# A helical minibinder against an AlwI family endonuclease

A tryptophan, with its broad indole ring, marks one end of a largely helical site on the AlwI family type II restriction endonuclease from Brachyspira aalborgi. Phenylalanines line the middle, and charged and polar residues lie around them. The binder, a 75-residue miniprotein, meets this surface with two helices. Every structure and binding outcome here is a model's prediction, and none comes from an assay.

Target sequence: MEELKILASLSNAKSKYDIPEPLRLEYLLALILGKKYGIKKLYSNLIYNENGIPLSYAPAGKIDLEYQDFLFEATMIKNRNQQLNSETTSIARHMKESKDKRQEDLRTMLVAPYIHWDVALFFKFCAKEFESKIAPITISKFIELIENSPNFIDFQINFDNFVKQLLIEQTQNYIDSINFN

Starting binder sequence: DEEYEEELELLARILDAIQRWVEENENPDKEEVKELFKIILTLLKNLAKKYGIEDDDEELQDLRERAEEALKEFD

Folding the sequences together gives this model.
Amino acid sequence: MEELKILASLSNAKSKYDIPEPLRLEYLLALILGKKYGIKKLYSNLIYNENGIPLSYAPAGKIDLEYQDFLFEATMIKNRNQQLNSETTSIARHMKESKDKRQEDLRTMLVAPYIHWDVALFFKFCAKEFESKIAPITISKFIELIENSPNFIDFQINFDNFVKQLLIEQTQNYIDSINFN
Amino acid sequence: DEEYEEELELLARILDAIQRWVEENENPDKEEVKELFKIILTLLKNLAKKYGIEDDDEELQDLRERAEEALKEFD
Repeated sequence: MEELKILASLSNAKSKYDIPEPLRLEYLLALILGKKYGIKKLYSNLIYNENGIPLSYAPAGKIDLEYQDFLFEATMIKNRNQQLNSETTSIARHMKESKDKRQEDLRTMLVAPYIHWDVALFFKFCAKEFESKIAPITISKFIELIENSPNFIDFQINFDNFVKQLLIEQTQNYIDSINFN
Repeated sequence: DEEYEEELELLARILDAIQRWVEENENPDKEEVKELFKIILTLLKNLAKKYGIEDDDEELQDLRERAEEALKEFD
């Protein structure tokens, strides 16, 4: 799948889609999920032109992508303080709002090029306190997740292994496993 | 503001969970615990900036003081 190769090189490679790097991440996640799993109605808060090219980010206070029981959040933020401040309480709030609205347990995934220790630690306690399947992963682990998940049920199960790993392991071991492998 | 109140409540619940975890653990990782309290303080500071909260907001100040006291006692 060519989109996986583009995703893997997102920070360094020129994209044929002519999309800004941060918006390109969200767009590529939507395309990859749609192509791999045959998803016709992936809920996206992106605004698209007539050619299917995104024009804007998701509005503030909205989930980037949603499919079945899965909420997807994406960021290109690598700076520690920016990632902590922008990608923690707002994501947890989006999860809680969606859970309350749908009255069901949901999965929440943050995808970023790098996950800082304190962000992972925050999500560990979110998962504990709210008894929720929430975890941050890296772009490289998202690619592995797609490649190792022939159907969406397997994708869900394999994501749950990241949640289990986050809850059980010391946080440094978790971030070492997702950032450097 | 409804978003502020929700995010503050989330932080309060996370702080409660941290403190329960420390009390229930016989030998918690000291660096991890200290960093959790520092994360809460950082997020409270950012929340105040994000929503324009003044220094006289009692609930925010109470949470800040709880986290600061917990951090000091864990040293």

Residues numbered 84 and above belong to the target, and lower numbers to the binder. Each round makes replacements in the working design, the best so far, and is judged against it.

## Charged and small residues of the two helices

The first round makes E32A, and predicted affinity decreases sharply. In the second helix, E32 rests against the target's tryptophan, W117. With alanine, the model cannot place the binder reliably, which suggests a need for the glutamate's reach or charge.

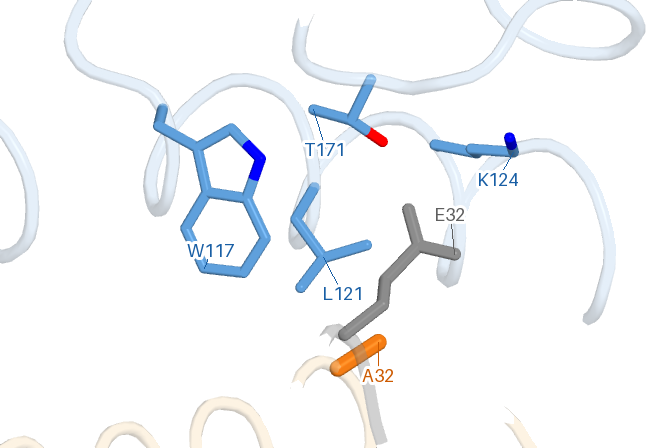
E32A beside target W117, L121, K124 and T171, with the old side chain gray, the new one orange and target residues blue. Dashes in these pictures mark polar contacts in a single prediction; a bond that most other predictions lack is treated as absent in the text.

With A17I, the binder is far less likely to bind, by the model. A17 lies in the first helix against target E129, and isoleucine leaves the complex without a dependable arrangement. A branched side chain may be too bulky here.

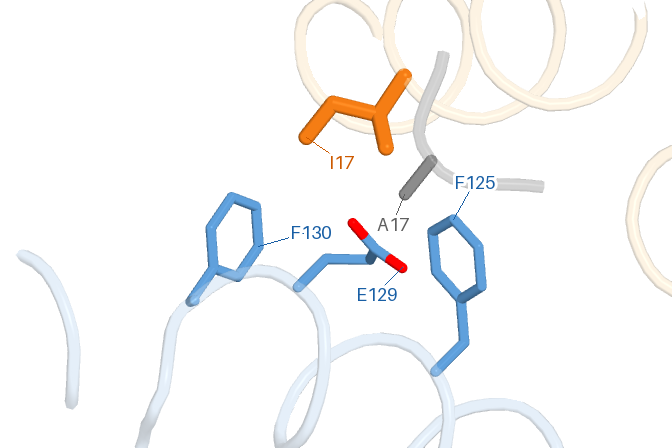
A17I with target F125, E129 and F130.

E31D leaves predicted affinity essentially unchanged. E31, in the second helix, has no lasting contact with the target, and aspartate only grazes W117. Neighboring E32 gains a salt bridge to K124 without a clear benefit, and the replacement is not kept.

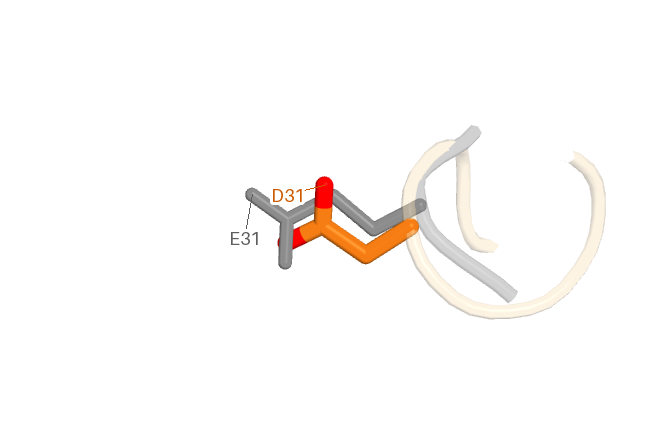
E31D, with no target residue near enough to be drawn.

L10A/L11F/E32R is expected to hurt severely. In the first helix, L10 fits against target A92, R93 and F130, and L11 against T89. Shrinking one leucine, enlarging the other and reversing the charge at 32 leaves no trustworthy model of the complex. The blame cannot be divided among them.

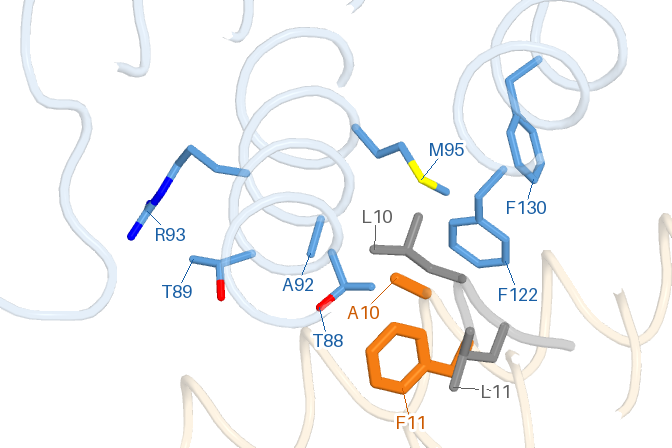
L10A/L11F with target T89, A92, R93, F122 and F130.

Predicted affinity decreases with E7N. E7, in the first helix, lies against target T89 and forms a salt bridge with R93. The shorter, neutral asparagine merely brushes A92, and binder E3 and E6 lose R93 too, so E7 probably helps seat this end of the helix. The starting sequence remains the working design.

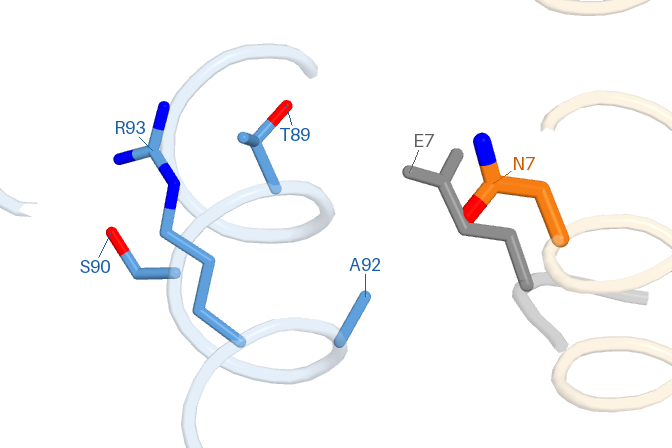
E7N with target T89, S90, A92 and R93.

## The aromatic patch and the second helix

The next round makes I18V, and predicted affinity increases. Both side chains touch target F125 from the first helix, but valine is one carbon smaller. Elsewhere, E3 gains a salt bridge to R93 and E32 one to K124, while I14 loses E129 and T42 loses L84. The smaller residue may let the helices settle differently, though the local contact does not explain the gain. I18V is carried forward.

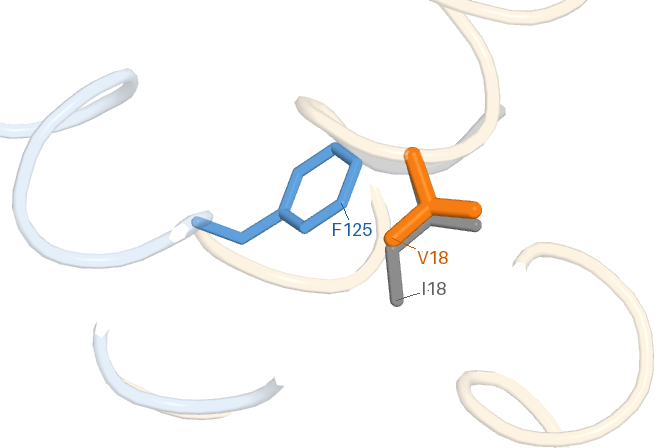
I18V with target F125.

With E31R/E35G/L43Q, all in the second helix, the design is more likely to bind, by the model. E31 only skims target W117, whereas arginine lies against it and hydrogen-bonds to Q172. Glycine at 35 gives up most of the glutamate's contact with W117. Glutamine at 43 keeps the leucine's contact with L84 and trades F122 for hydrogen bonds to T88 and T89, an amide being a natural partner for threonine hydroxyls. No replacement can be credited alone, and all three join the working design.

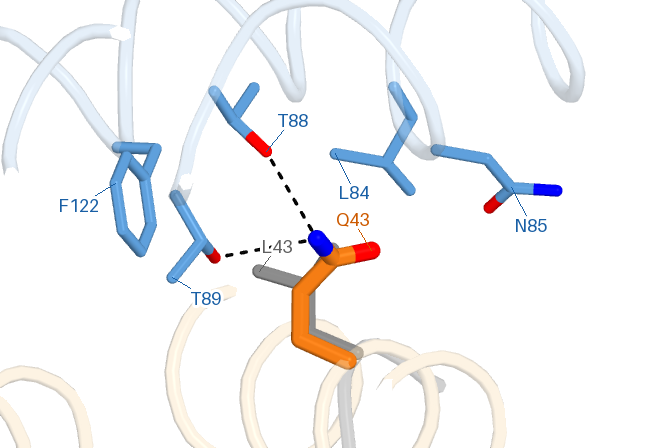
L43Q with target L84, N85, T88, T89 and F122.

R13W/D29N/L36W brings a steep decrease in predicted affinity. In the working design, R13 forms a salt bridge with target E129, the loop residue D29 hydrogen-bonds to Q170, and L36 nestles against L121 and F125. The variant has no reliable placement. Crowding by either tryptophan is plausible, as is a cost from the lost charges.

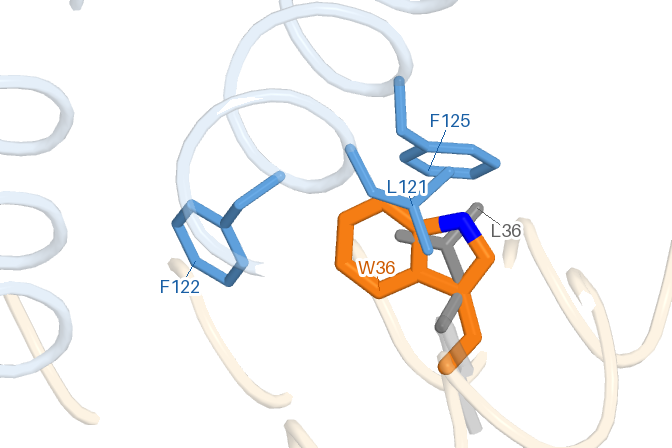
L36W with target L121, F122 and F125.

## Around the target's R93 and N85

E3Q/E7F/R20Y is expected to hurt badly. Glutamine at 3 loses target R93, and tyrosine at 20 loses the arginine's salt bridge to E129. Phenylalanine at 7 touches T89 and A92 but cannot pair with R93. The first helix thus gives up charge pairing at both ends, a likely cause of the decline.

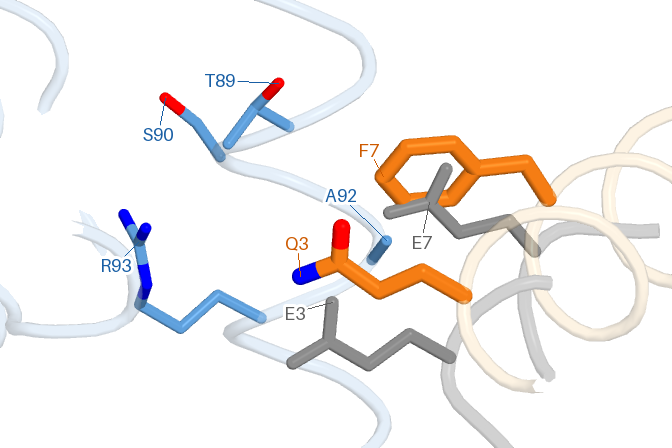
E7F and E3Q with target T89, S90, A92 and R93.

By the model, E7R/L10R/K50R is much less likely to bind. Arginine at 7 loses the salt bridge and only grazes target T88 and A92. Arginine at 10 keeps F130 and reaches M95, but leaves A92 and F122. K50 sits near the like-charged R93, and its replacement just brushes T89. Added positive charge probably suits the surroundings of R93 poorly.

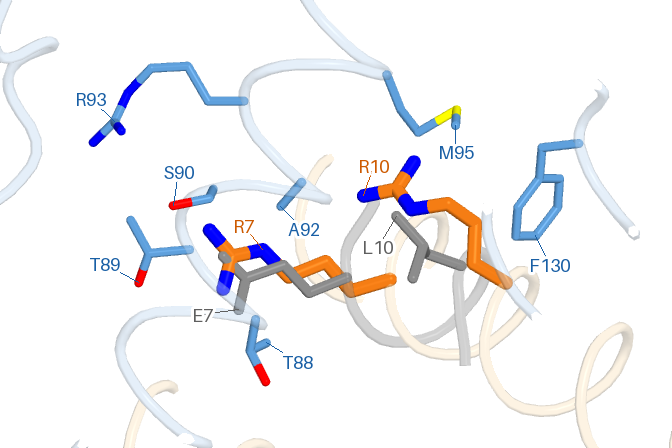
L10R and E7R with target T88, T89, A92, R93, M95 and F130.

N46A is expected neither to help nor to hurt. In the second helix, alanine still touches target N85 but cannot make the asparagine's hydrogen bond. That bond appears dispensable, or is offset by small gains such as E7 bonding to T89. The working design keeps N46.

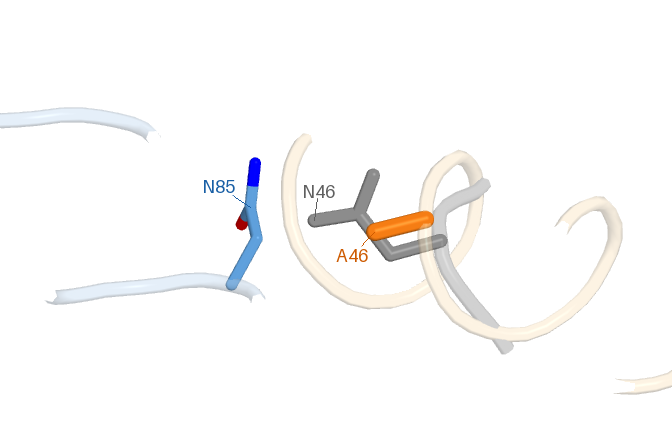
N46A with target N85.

Predicted affinity decreases greatly with E3D/L10Y/I14Y. Aspartate at 3 loses target R93. Tyrosine at 10 retains only A92, losing F122 and F130, while tyrosine at 14 keeps F130 but exchanges F125 and C126 for F122. Two large rings may not fit where the aliphatic side chains do.

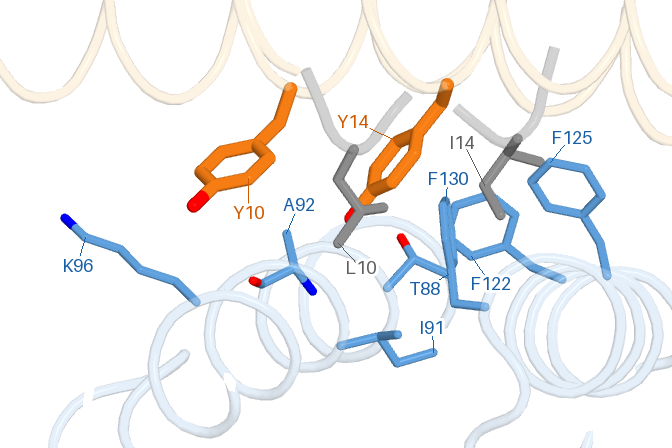
I14Y and L10Y with target A92, K96, F122, F125 and F130.

L10F alone makes the design less likely to bind, by the model. The ring keeps target A92 and F130, loses F122, and meets T89 and R93. Binder E3 and E6 no longer rest against R93, although E6 gains a salt bridge to it. Since both residues are hydrophobic, leucine's advantage seems to be one of shape.

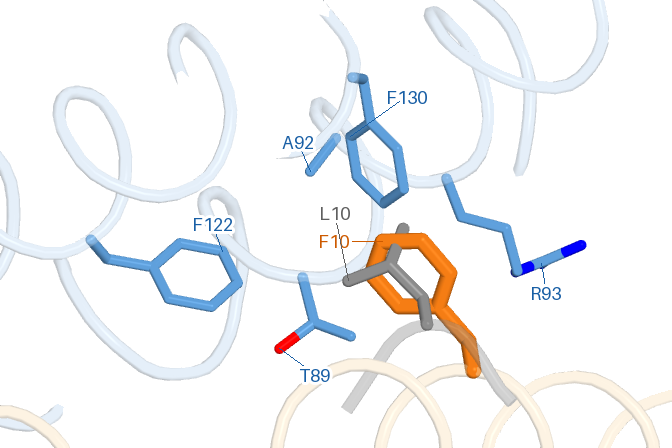
L10F with target T89, A92, R93, F122 and F130.

E3D/E6D/E7K is expected to hurt. Aspartate at 3 has no persistent contact, and aspartate at 6 leaves target R93 and E97, only grazing K96. Lysine at 7 touches T88 and hydrogen-bonds to T89, but forfeits the salt bridge. All three positions lose R93, and the new bond apparently does not compensate.

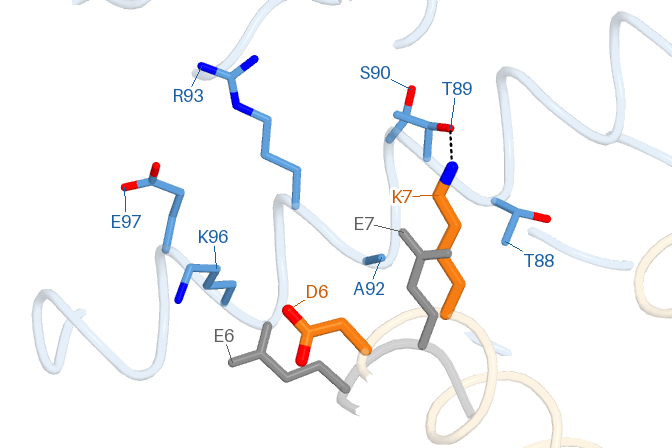
E7K and E6D with target T88, T89, R93, K96 and E97.

For E6D alone, predicted affinity holds about level. Aspartate still touches target R93 and remains near the like-charged E97. The previous round's loss therefore probably involves position 3 or 7. The working design keeps E6.

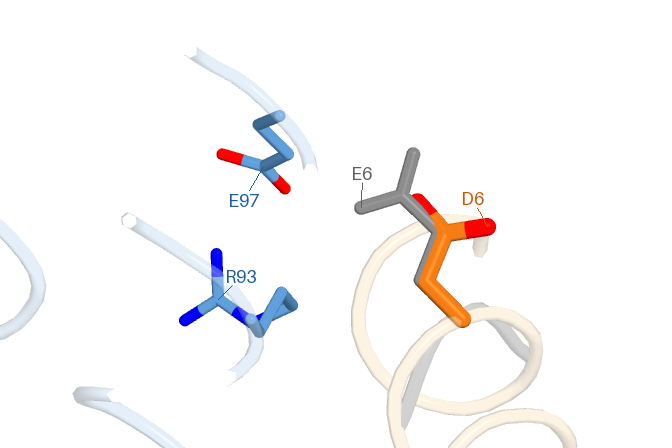
E6D with target R93 and E97.

## The target's E129 and K124

With E7D/R20K/E32D, predicted affinity decreases steeply. Aspartate at 7 loses target R93 and just skims A92, and lysine at 20 loses E129. E32 in the working design forms a salt bridge with K124 and hydrogen-bonds to T171, including its backbone, whereas aspartate keeps only the contact with L121. The binder also shifts on the target. Every charge is conserved, so reach and geometry probably matter, though the separate effects are unknown.

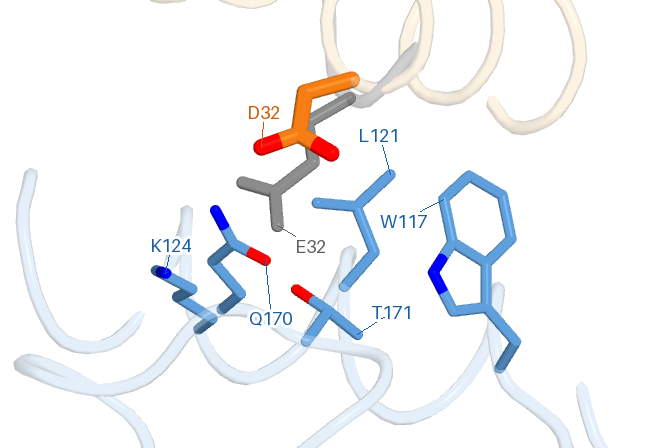
E32D with target W117, L121, K124, Q170 and T171.

R13K/V18A/L36M is about as likely to bind as the working design, by the model. Lysine at 13 stays against target E129 and F130 without the arginine's salt bridge. Alanine at 18 still touches F125, and methionine at 36 keeps L121 and F125 while adding F122. These modest changes seem tolerated together, but they are not carried forward.

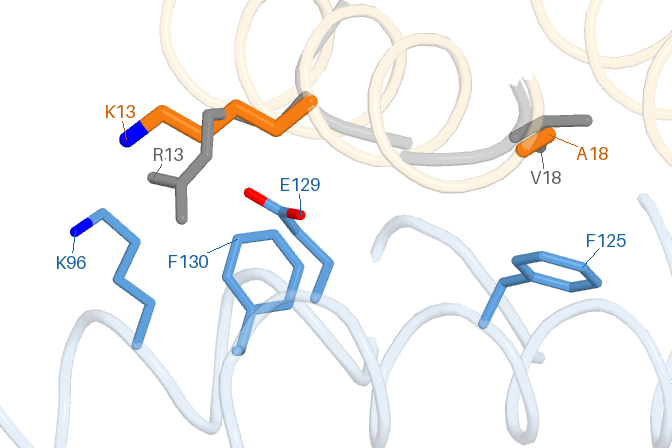
R13K and V18A with target K96, F125, E129 and F130.

## What the target wants from a binder

The best design carries I18V/E31R/E35G/L43Q. Its predicted affinity is far higher than that of the start, and its interface is modelled with confidence.

Final binder sequence: DEEYEEELELLARILDAVQRWVEENENPDKREVKGLFKIILTQLKNLAKKYGIEDDDEELQDLRERAEEALKEFD

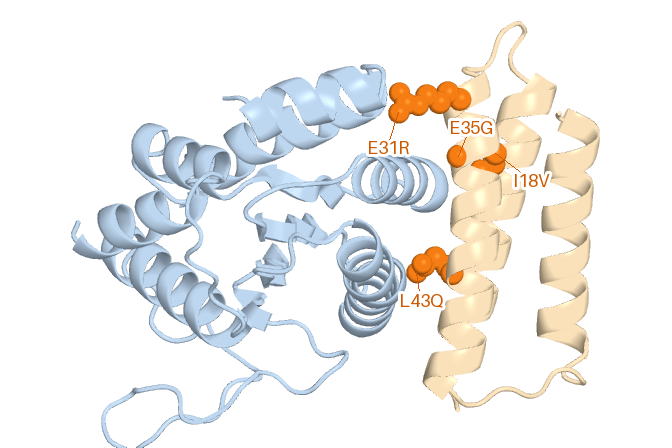
The whole final complex, with the target pale blue, the binder pale orange and side chains that differ from the start as orange spheres.

At the center, the predictions favor aliphatic side chains against the target's L121, F122, F125 and F130. The binder supplies L10, L11, I14, V18, L36 and I39. Leucine is preferred to phenylalanine at 10, valine to isoleucine at 18, and alanine to isoleucine at nearby 17.

Around this patch, they favor long charged side chains: E7 for target R93, E32 for K124 and T171, and, less certainly, R20 for E129. They also favor R31 beside W117 and Q172, G35, and Q43 beside T88 and T89, though only as a set. Positions 6 and 46 accept aspartate and alanine, respectively.

The predictions argue against replacing E7 or E32, since every variant that does so fares worse, even with another acid. They also discourage adding positive charge near R93 and crowding large rings into the hydrophobic center.